Client: The target is a YciI family protein, with this sequence: MPKWADYVKESRERGSLAAEYFIVRSRPSAPPEKLKEVLPRHLDYQLKLQDAHKLVFAGPLSDESLEEMLGEGMMVYRATSEKEARALADADPMHAEGARSYTMRRWLINEGHIPNALRPLLDR
The starting nanobody is: QVQLVESGGGLVQPGGSLRLSCAASGFTVSDTPMAWFRQAPGKEREGVSWLFSSDDFTTYVDSVKDRFTISRHNANNTVYLQMNMLKPEDTAIYYCAAADDSSPRRRTRPSYYWGQGTQVTVSS

A model of the two together, with the target as the first chain:
């Protein structure tokens, strides 16, 4: 199996977009009252990241049956390193205050339509 | 070996100012997201300010916004927290924090390297 860095290089050599992002999948790890308490600080944080071109997308995920929302959300970060991506996730009030836990992985976008509204996130 | 040494704490009147310093060794502050945390008597440690590495993006908890400024001086490998318009509720031990390189598969709490802390007391 190739190393991630080698796969990215191959994608660029064949002319793919090869845009690199980090996916964070976040789940509740505290009672709903804690999540409600933290939510306003979390939303403010998301806006700050969005304005700084660090948050590409955020929103809830369904479960695998496609019929239920069980509390999982997903964020897509633009960051120059794993250390920075981890720091962005760790500073989210939901994670910092123990309301949610998360996993992280890299995402390489090779194909797709990139609307003009997303252009600043790609150019930075 | 990562080491963080805080200084600049002390006793100050309400409305006064202090500048905290965090001298770092074992890594380069320009390459590492940095933060300040504080712990008031009887309370949990809380994040105060964050400085991210890629573009010096900063964010603050609302209670210190427009009063505190985090900055770095790369030549001295030092991070600062300028604290203005201090209030009695700012009384705490202040800790410098550096992003941790560890990457557990599911992160249930933020992970940082910590300094020993410096006491700030705001009292008339």
């Amino acid at each position: 199996m190739p190393k991630w860095a080698d796969y990215v290089k191959e994608s660029r050599e064949r002319g793919s977009l090869a845009a690199e992002y980090f996916i964070v999948r976040s789940r509740p790890s505290a009672p709903p009252e804690k999540l409600k308490e933290v939510l306003p600080r979390h939303l403010d944080y998301q806006l700050k990241l969005q304005d700084a071109h660090k948050l590409v997308f955020a929103g809830p995920l369904s479960d695998e049956s496609l019929e239920e929302m069980l509390g999982e959300g997903m964020m897509v970060y633009r960051a120059t390193s794993e250390k920075e991506a981890r720091a962005l996730a760790d500073a989210d009030p939901m994670h910092a205050e123990g309301a949610r836990s998360y996993t992280m992985r890299r995402w390489l976008i090779n194909e797709g339509h990139i609307p003009n509204a997303l252009r600043p996130l790609l150019d930075r | 070996q990562v080491q963080l040494v805080e200084s600049g704490g002390g006793l100050v009147q309400p409305g006064g100012s202090l500048r905290l310093s965090c001298a770092a060794s074992g890594f380069t502050v320009s390459d590492t997201p940095m933060a300040w945390f504080r712990q008031a008597p009887g309370k949990e440690r809380e994040g105060v300010s964050w400085l991210f590495s890629s573009d010096d993006f900063t964010t603050y908890v609302d209670s210190v916004k427009d009063r505190f400024t985090i900055s770095r001086h790369n030549a001295n490998n030092t991070v600062y927290l300028q604290m203005n318009m201090l209030k009695p509720e700012d009384t705490a031990i202040y800790y410098c924090a550096a992003a941790d390189d560890s990457s557990p598969r599911r992160r249930t709490r933020p992970s940082y390297y910590w300094g020993q802390g410096t006491q700030v007391t705001v009292s008339s």

Consultant: All structures and binding effects here are computed predictions, not measurements.

Client: Numbering each chain sequentially, the first trial changes binder arginine 107 to serine and tyrosine 112 to phenylalanine. What happens?

Consultant: Predicted affinity is far lower, with no reliable pose. In the parent sequence, CDR3's Arg107 forms a salt bridge with target Asp90 and a backbone hydrogen bond with target Tyr102, while Tyr112 only grazes Asp90. Losing the bridge may matter, but neither mutation is isolated.

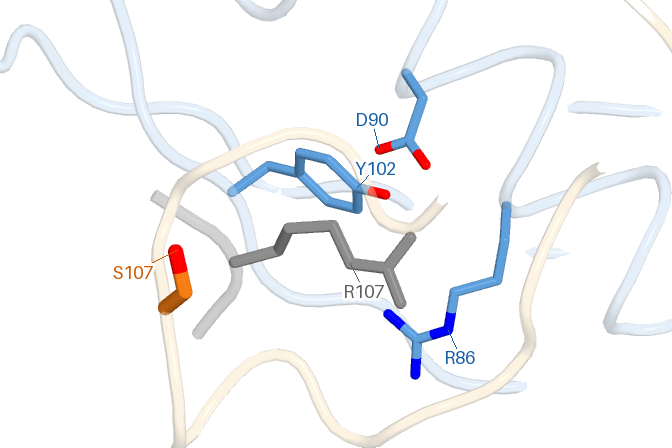
Arginine 107 to serine, overlaid on the parent pose near target Arg86, Asp90 and Tyr102, with the old side chain gray, the new orange and target residues blue. Each close-up shows one of several predicted models, with close polar atoms joined by dashes; the description keeps to bonds found in a majority of the models.

Client: What about aspartate 55 to glutamine with arginine 105 to serine?

Consultant: The pair is far inferior by the score, and its placement is uncertain. Neutral glutamine cannot keep the salt bridge from CDR2's Asp55 to target Lys54, a plausible cost. Binder Arg105 has only marginal contacts.

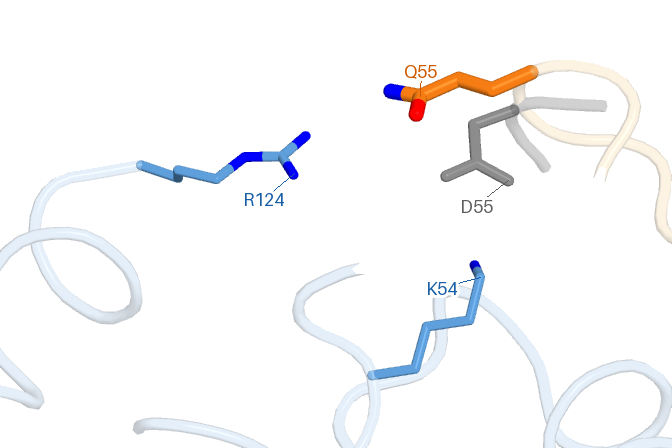
Aspartate 55 to glutamine, with target Lys54 and Arg124.

Client: And arginine 106 to serine alone?

Consultant: It is predicted to diminish binding, leaving no dependable pose. Binder Arg106 lies along the target strand from Ser101 to Thr103 and hydrogen bonds to Ser101. Serine probably lacks the reach.

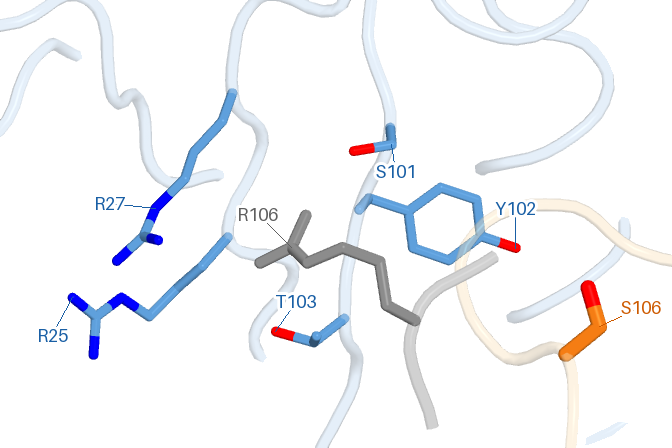
Arginine 106 to serine, overlaid on the parent pose near target Arg27, Ser101, Tyr102 and Thr103.

Client: How does serine 103 to asparagine with arginine 107 to glycine fare?

Consultant: It is computed to be unfavorable, without a settled pose. Binder Ser103 originally hydrogen bonds to target Arg86, and glycine at 107 offers no charge to target Asp90. Either change could be responsible.

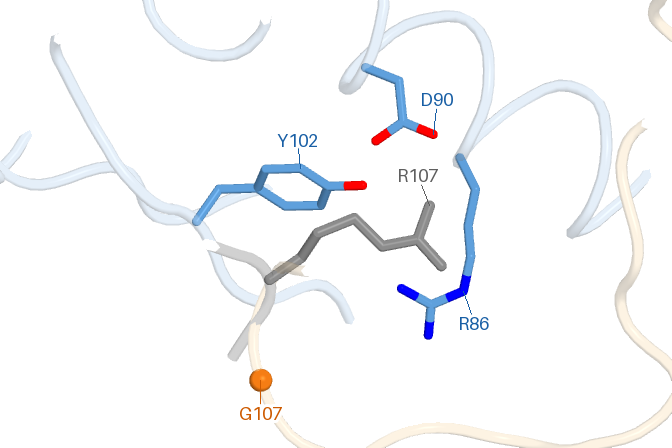
Arginine 107 to glycine, with target Arg86, Asp90 and Tyr102.

Client: Suppose serine 103 to asparagine comes with proline 110 to aspartate?

Consultant: Predicted affinity is lower, and the docking is unclear. Binder Pro110 rests against target Asp90, His95 and Ala96. Aspartate could repel Asp90 and loosen CDR3, though Asn103 may contribute too.

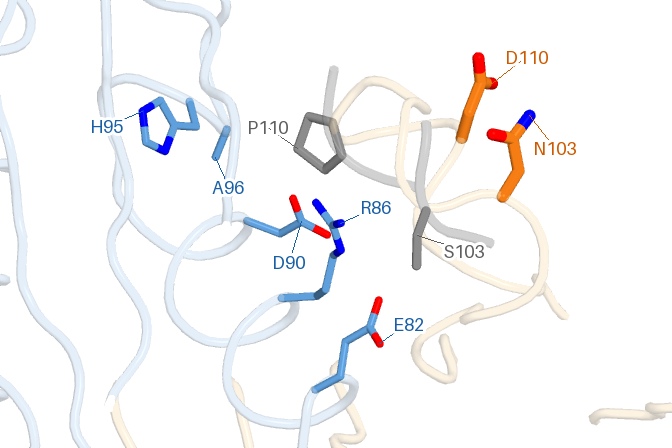
Proline 110 to aspartate and serine 103 to asparagine, overlaid on the parent pose near target Arg86, Asp90 and His95.

Client: Next is serine 53 to aspartate with arginine 107 to tyrosine.

Consultant: This is predicted to diminish binding sharply, and no trustworthy pose emerges. Binder Ser53 skims target Glu84, which might repel aspartate. Tyrosine, like serine and glycine, cannot form a salt bridge with target Asp90.

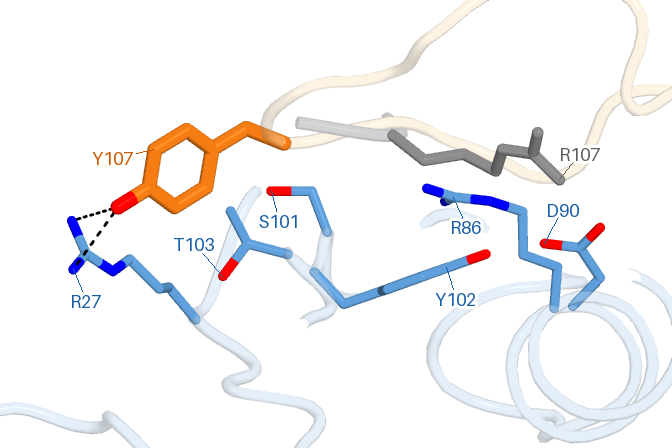
Arginine 107 to tyrosine, with target Arg86, Asp90 and Tyr102.

Client: What does serine 103 to aspartate do by itself?

Consultant: It is computed to be strongly unfavorable, with an unresolved pose. Aspartate might seem a good partner for target Arg86, so the original hydrogen bond does not explain this result.

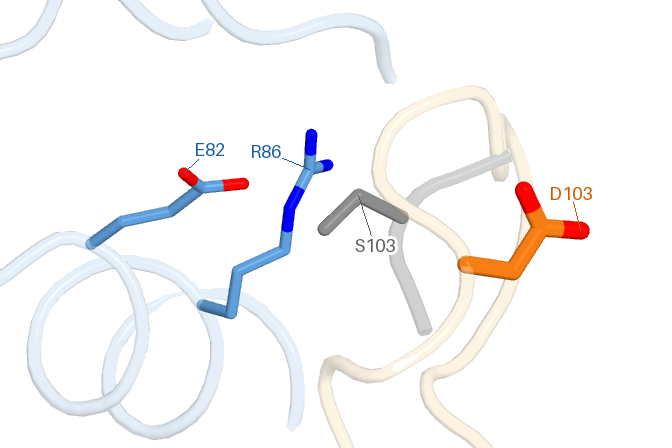
Serine 103 to aspartate, overlaid on the parent pose near target Glu82 and Arg86.

Client: And serine 54 to threonine?

Consultant: Predicted affinity is much lower, and the binder finds no definite position. CDR2's Ser54 touches target Thr80 and hydrogen bonds to target Lys54 and Glu84. Threonine keeps the hydroxyl, so its branching next to the backbone may be the difficulty.

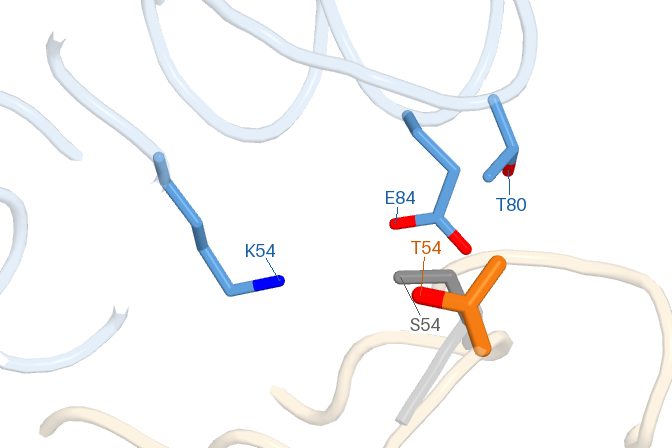
Serine 54 to threonine, with target Lys54, Thr80 and Glu84.

Client: What of phenylalanine 52 to isoleucine with tyrosine 112 to histidine?

Consultant: By the score it is far inferior, lacking a credible pose. Binder Phe52 covers target Ala87 and Leu88, a helix surface that may suit a flat ring better than isoleucine. His112's share is unknown.

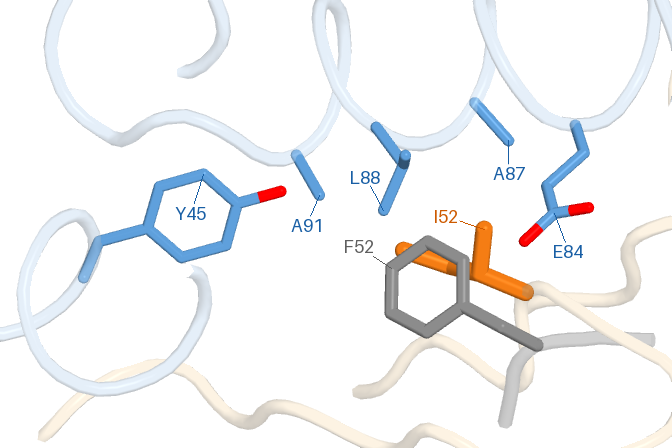
Phenylalanine 52 to isoleucine, with target Glu84, Ala87 and Leu88.

Client: In CDR1, how about threonine 32 to serine?

Consultant: It is inferior by the score. Threonine leans on target Lys83, whereas serine, a methyl group smaller, hardly reaches it. The pose shifts, and despite some new contacts, binder Ser54 loses both hydrogen bonds and binder Arg107 its backbone bond to target Tyr102.

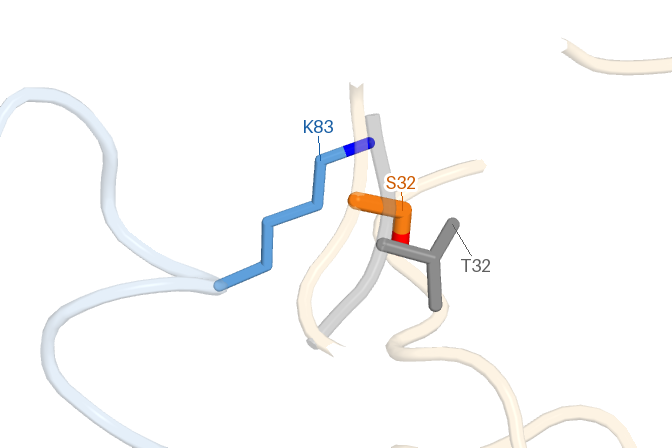
Threonine 32 to serine, with target Lys83.

Client: And tryptophan 50 to leucine with arginine 105 to serine?

Consultant: Together they are predicted to diminish binding greatly, with the pose in doubt. Binder Trp50 sits against target Ala91, and smaller leucine could leave a gap. However, Ser105 is now common to two steep declines, so it remains a suspect.

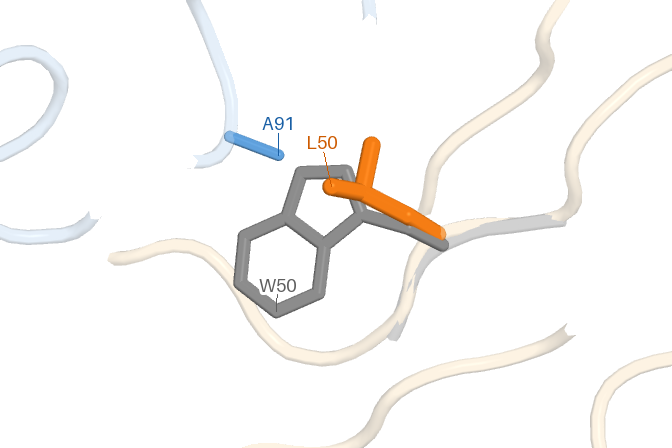
Tryptophan 50 to leucine, overlaid on the parent pose near target Ala91.

Client: What happens with serine 54 to aspartate?

Consultant: It is predicted to boost binding and enters the parent sequence. Binder Asp54 gives up serine's bond to target Lys54 but hydrogen bonds to both the side chain and backbone of target Thr80. Its own backbone bonds to target Glu84, which binder Ser53 now also engages. This network apparently outweighs the like charges of Asp54 and Glu84.

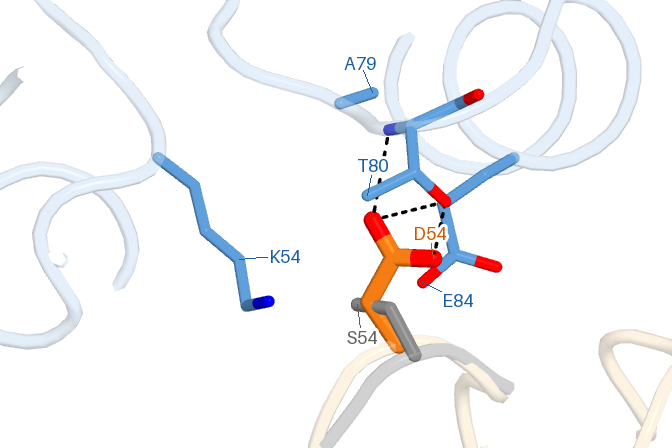
Serine 54 to aspartate, with target Lys54, Ala79, Thr80 and Glu84.

Client: On that parent, what about aspartate 101 to glutamate?

Consultant: Predicted affinity is far lower. Both versions of this CDR3 residue touch target Lys83 and form a salt bridge with it, so the contacts leave the drop unexplained.

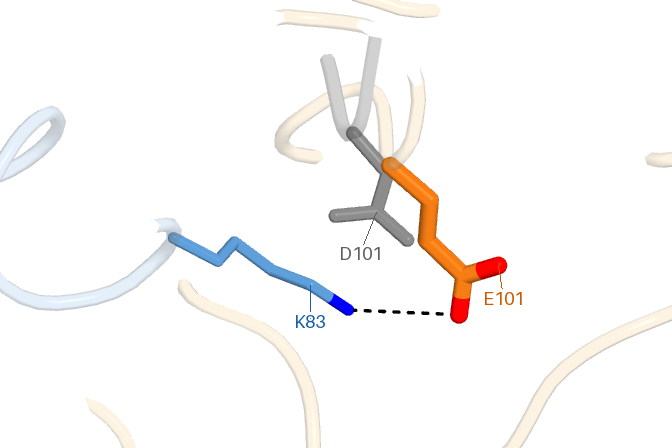
Aspartate 101 to glutamate, with target Lys83.

Client: And serine 53 to arginine with proline 110 to aspartate?

Consultant: That is computed to be highly unfavorable, with no convincing pose. Arginine complements target Glu84 in charge but may be too bulky where binder Ser53 now hydrogen bonds to it. Binder Asp110 could again repel target Asp90.

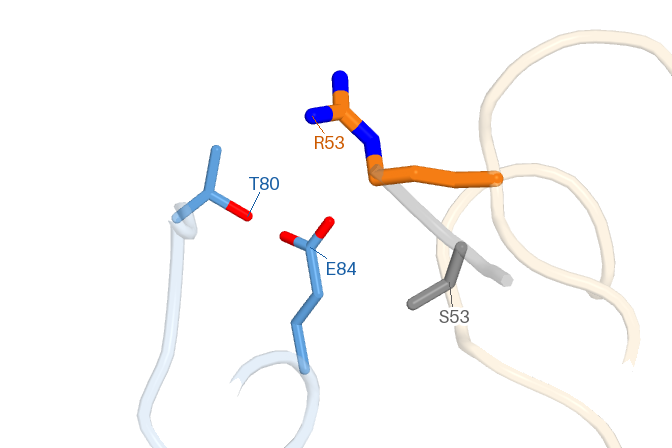
Serine 53 to arginine, with target Thr80 and Glu84.

Client: How does phenylalanine 57 to tryptophan compare?

Consultant: It is superior by the score and is carried forward. Both CDR2 rings contact target Lys48, Leu49, Ala52 and Lys54, but the larger one probably covers this patch more fully, including the lysines' nonpolar stems. Binder Arg106 also gains contact with target Arg27.

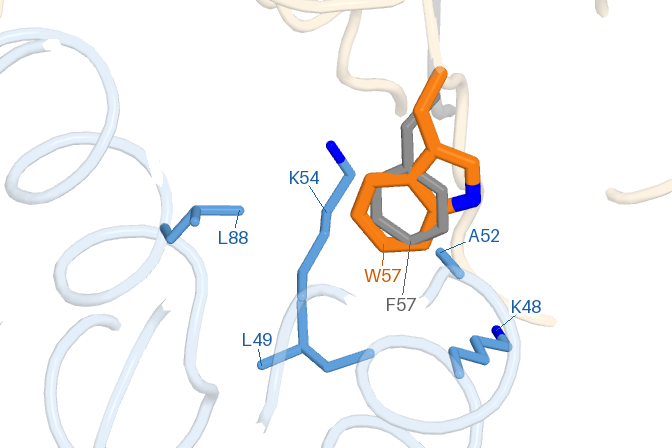
Phenylalanine 57 to tryptophan, with target Lys48, Leu49, Ala52 and Lys54.

Client: What about serine 103 to glutamate with proline 104 to glycine?

Consultant: Predicted affinity is higher, and both mutations are kept. Local contacts do not explain it: binder Glu103 loses serine's hydrogen bonds to target Glu82 and Arg86 and sits near Glu82's like charge, while Gly104 makes no consistent contact.

Elsewhere, binder Asp31 gains a salt bridge and a backbone hydrogen bond to target Lys83, and binder Arg107's backbone bonds to target Arg86, though binder Arg106 leaves target Arg27. Glycine may let CDR3 resettle, but neither mutation can be credited alone.

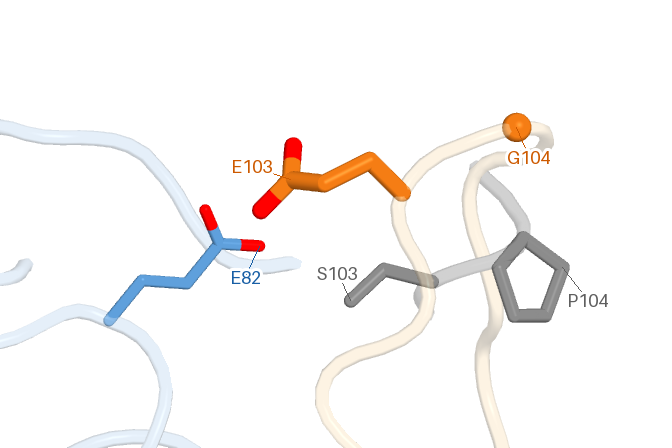
Serine 103 to glutamate and proline 104 to glycine, with the old binder overlaid on the new pose near target Glu82.

Client: Which design is best overall?

Consultant: The one carrying Asp54, Trp57, Glu103 and Gly104. It is far superior to the start by the score, with a confidently predicted interface: QVQLVESGGGLVQPGGSLRLSCAASGFTVSDTPMAWFRQAPGKEREGVSWLFSDDDWTTYVDSVKDRFTISRHNANNTVYLQMNMLKPEDTAIYYCAAADDSEGRRRTRPSYYWGQGTQVTVSS

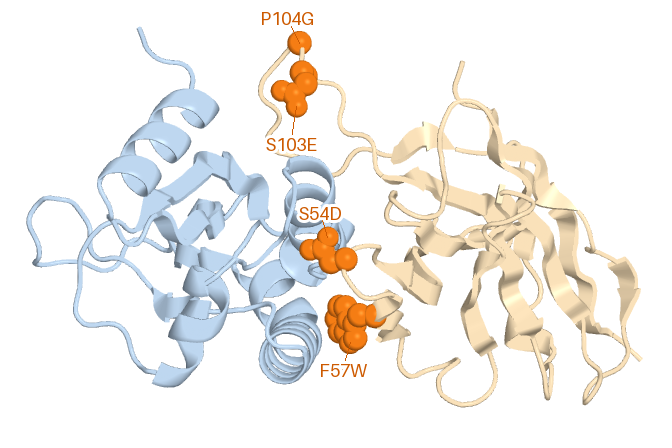
The final complex, with the target pale blue, the binder pale orange and side chains that differ from the start as orange spheres.

Client: So what does this target want from a binder?

Consultant: The predictions favor aromatic cover on its helices: binder Trp57 over the patch around target Leu49, Phe52 over Ala87 and Leu88, and Trp50 over Ala91. They favor small hydrogen-bonding residues, binder Ser53 and Asp54, at target Thr80 and Glu84. Charges pair binder Asp31 with target Lys83, Asp55 with Lys54, and Arg107 with Asp90. Binder Thr32 and Pro33 meet target Lys83, Thr108 pairs through its backbone with target Tyr102, and Pro110 rests by target His95.

They argue against serine at binder 32 or 106, threonine at 54, glutamate at 101, and aspartate alone at 103. Less certainly, since these come only in paired mutations, avoid removing Arg105 or Arg107, shrinking the rings at 50 and 52, or placing a charge at 53 or 110.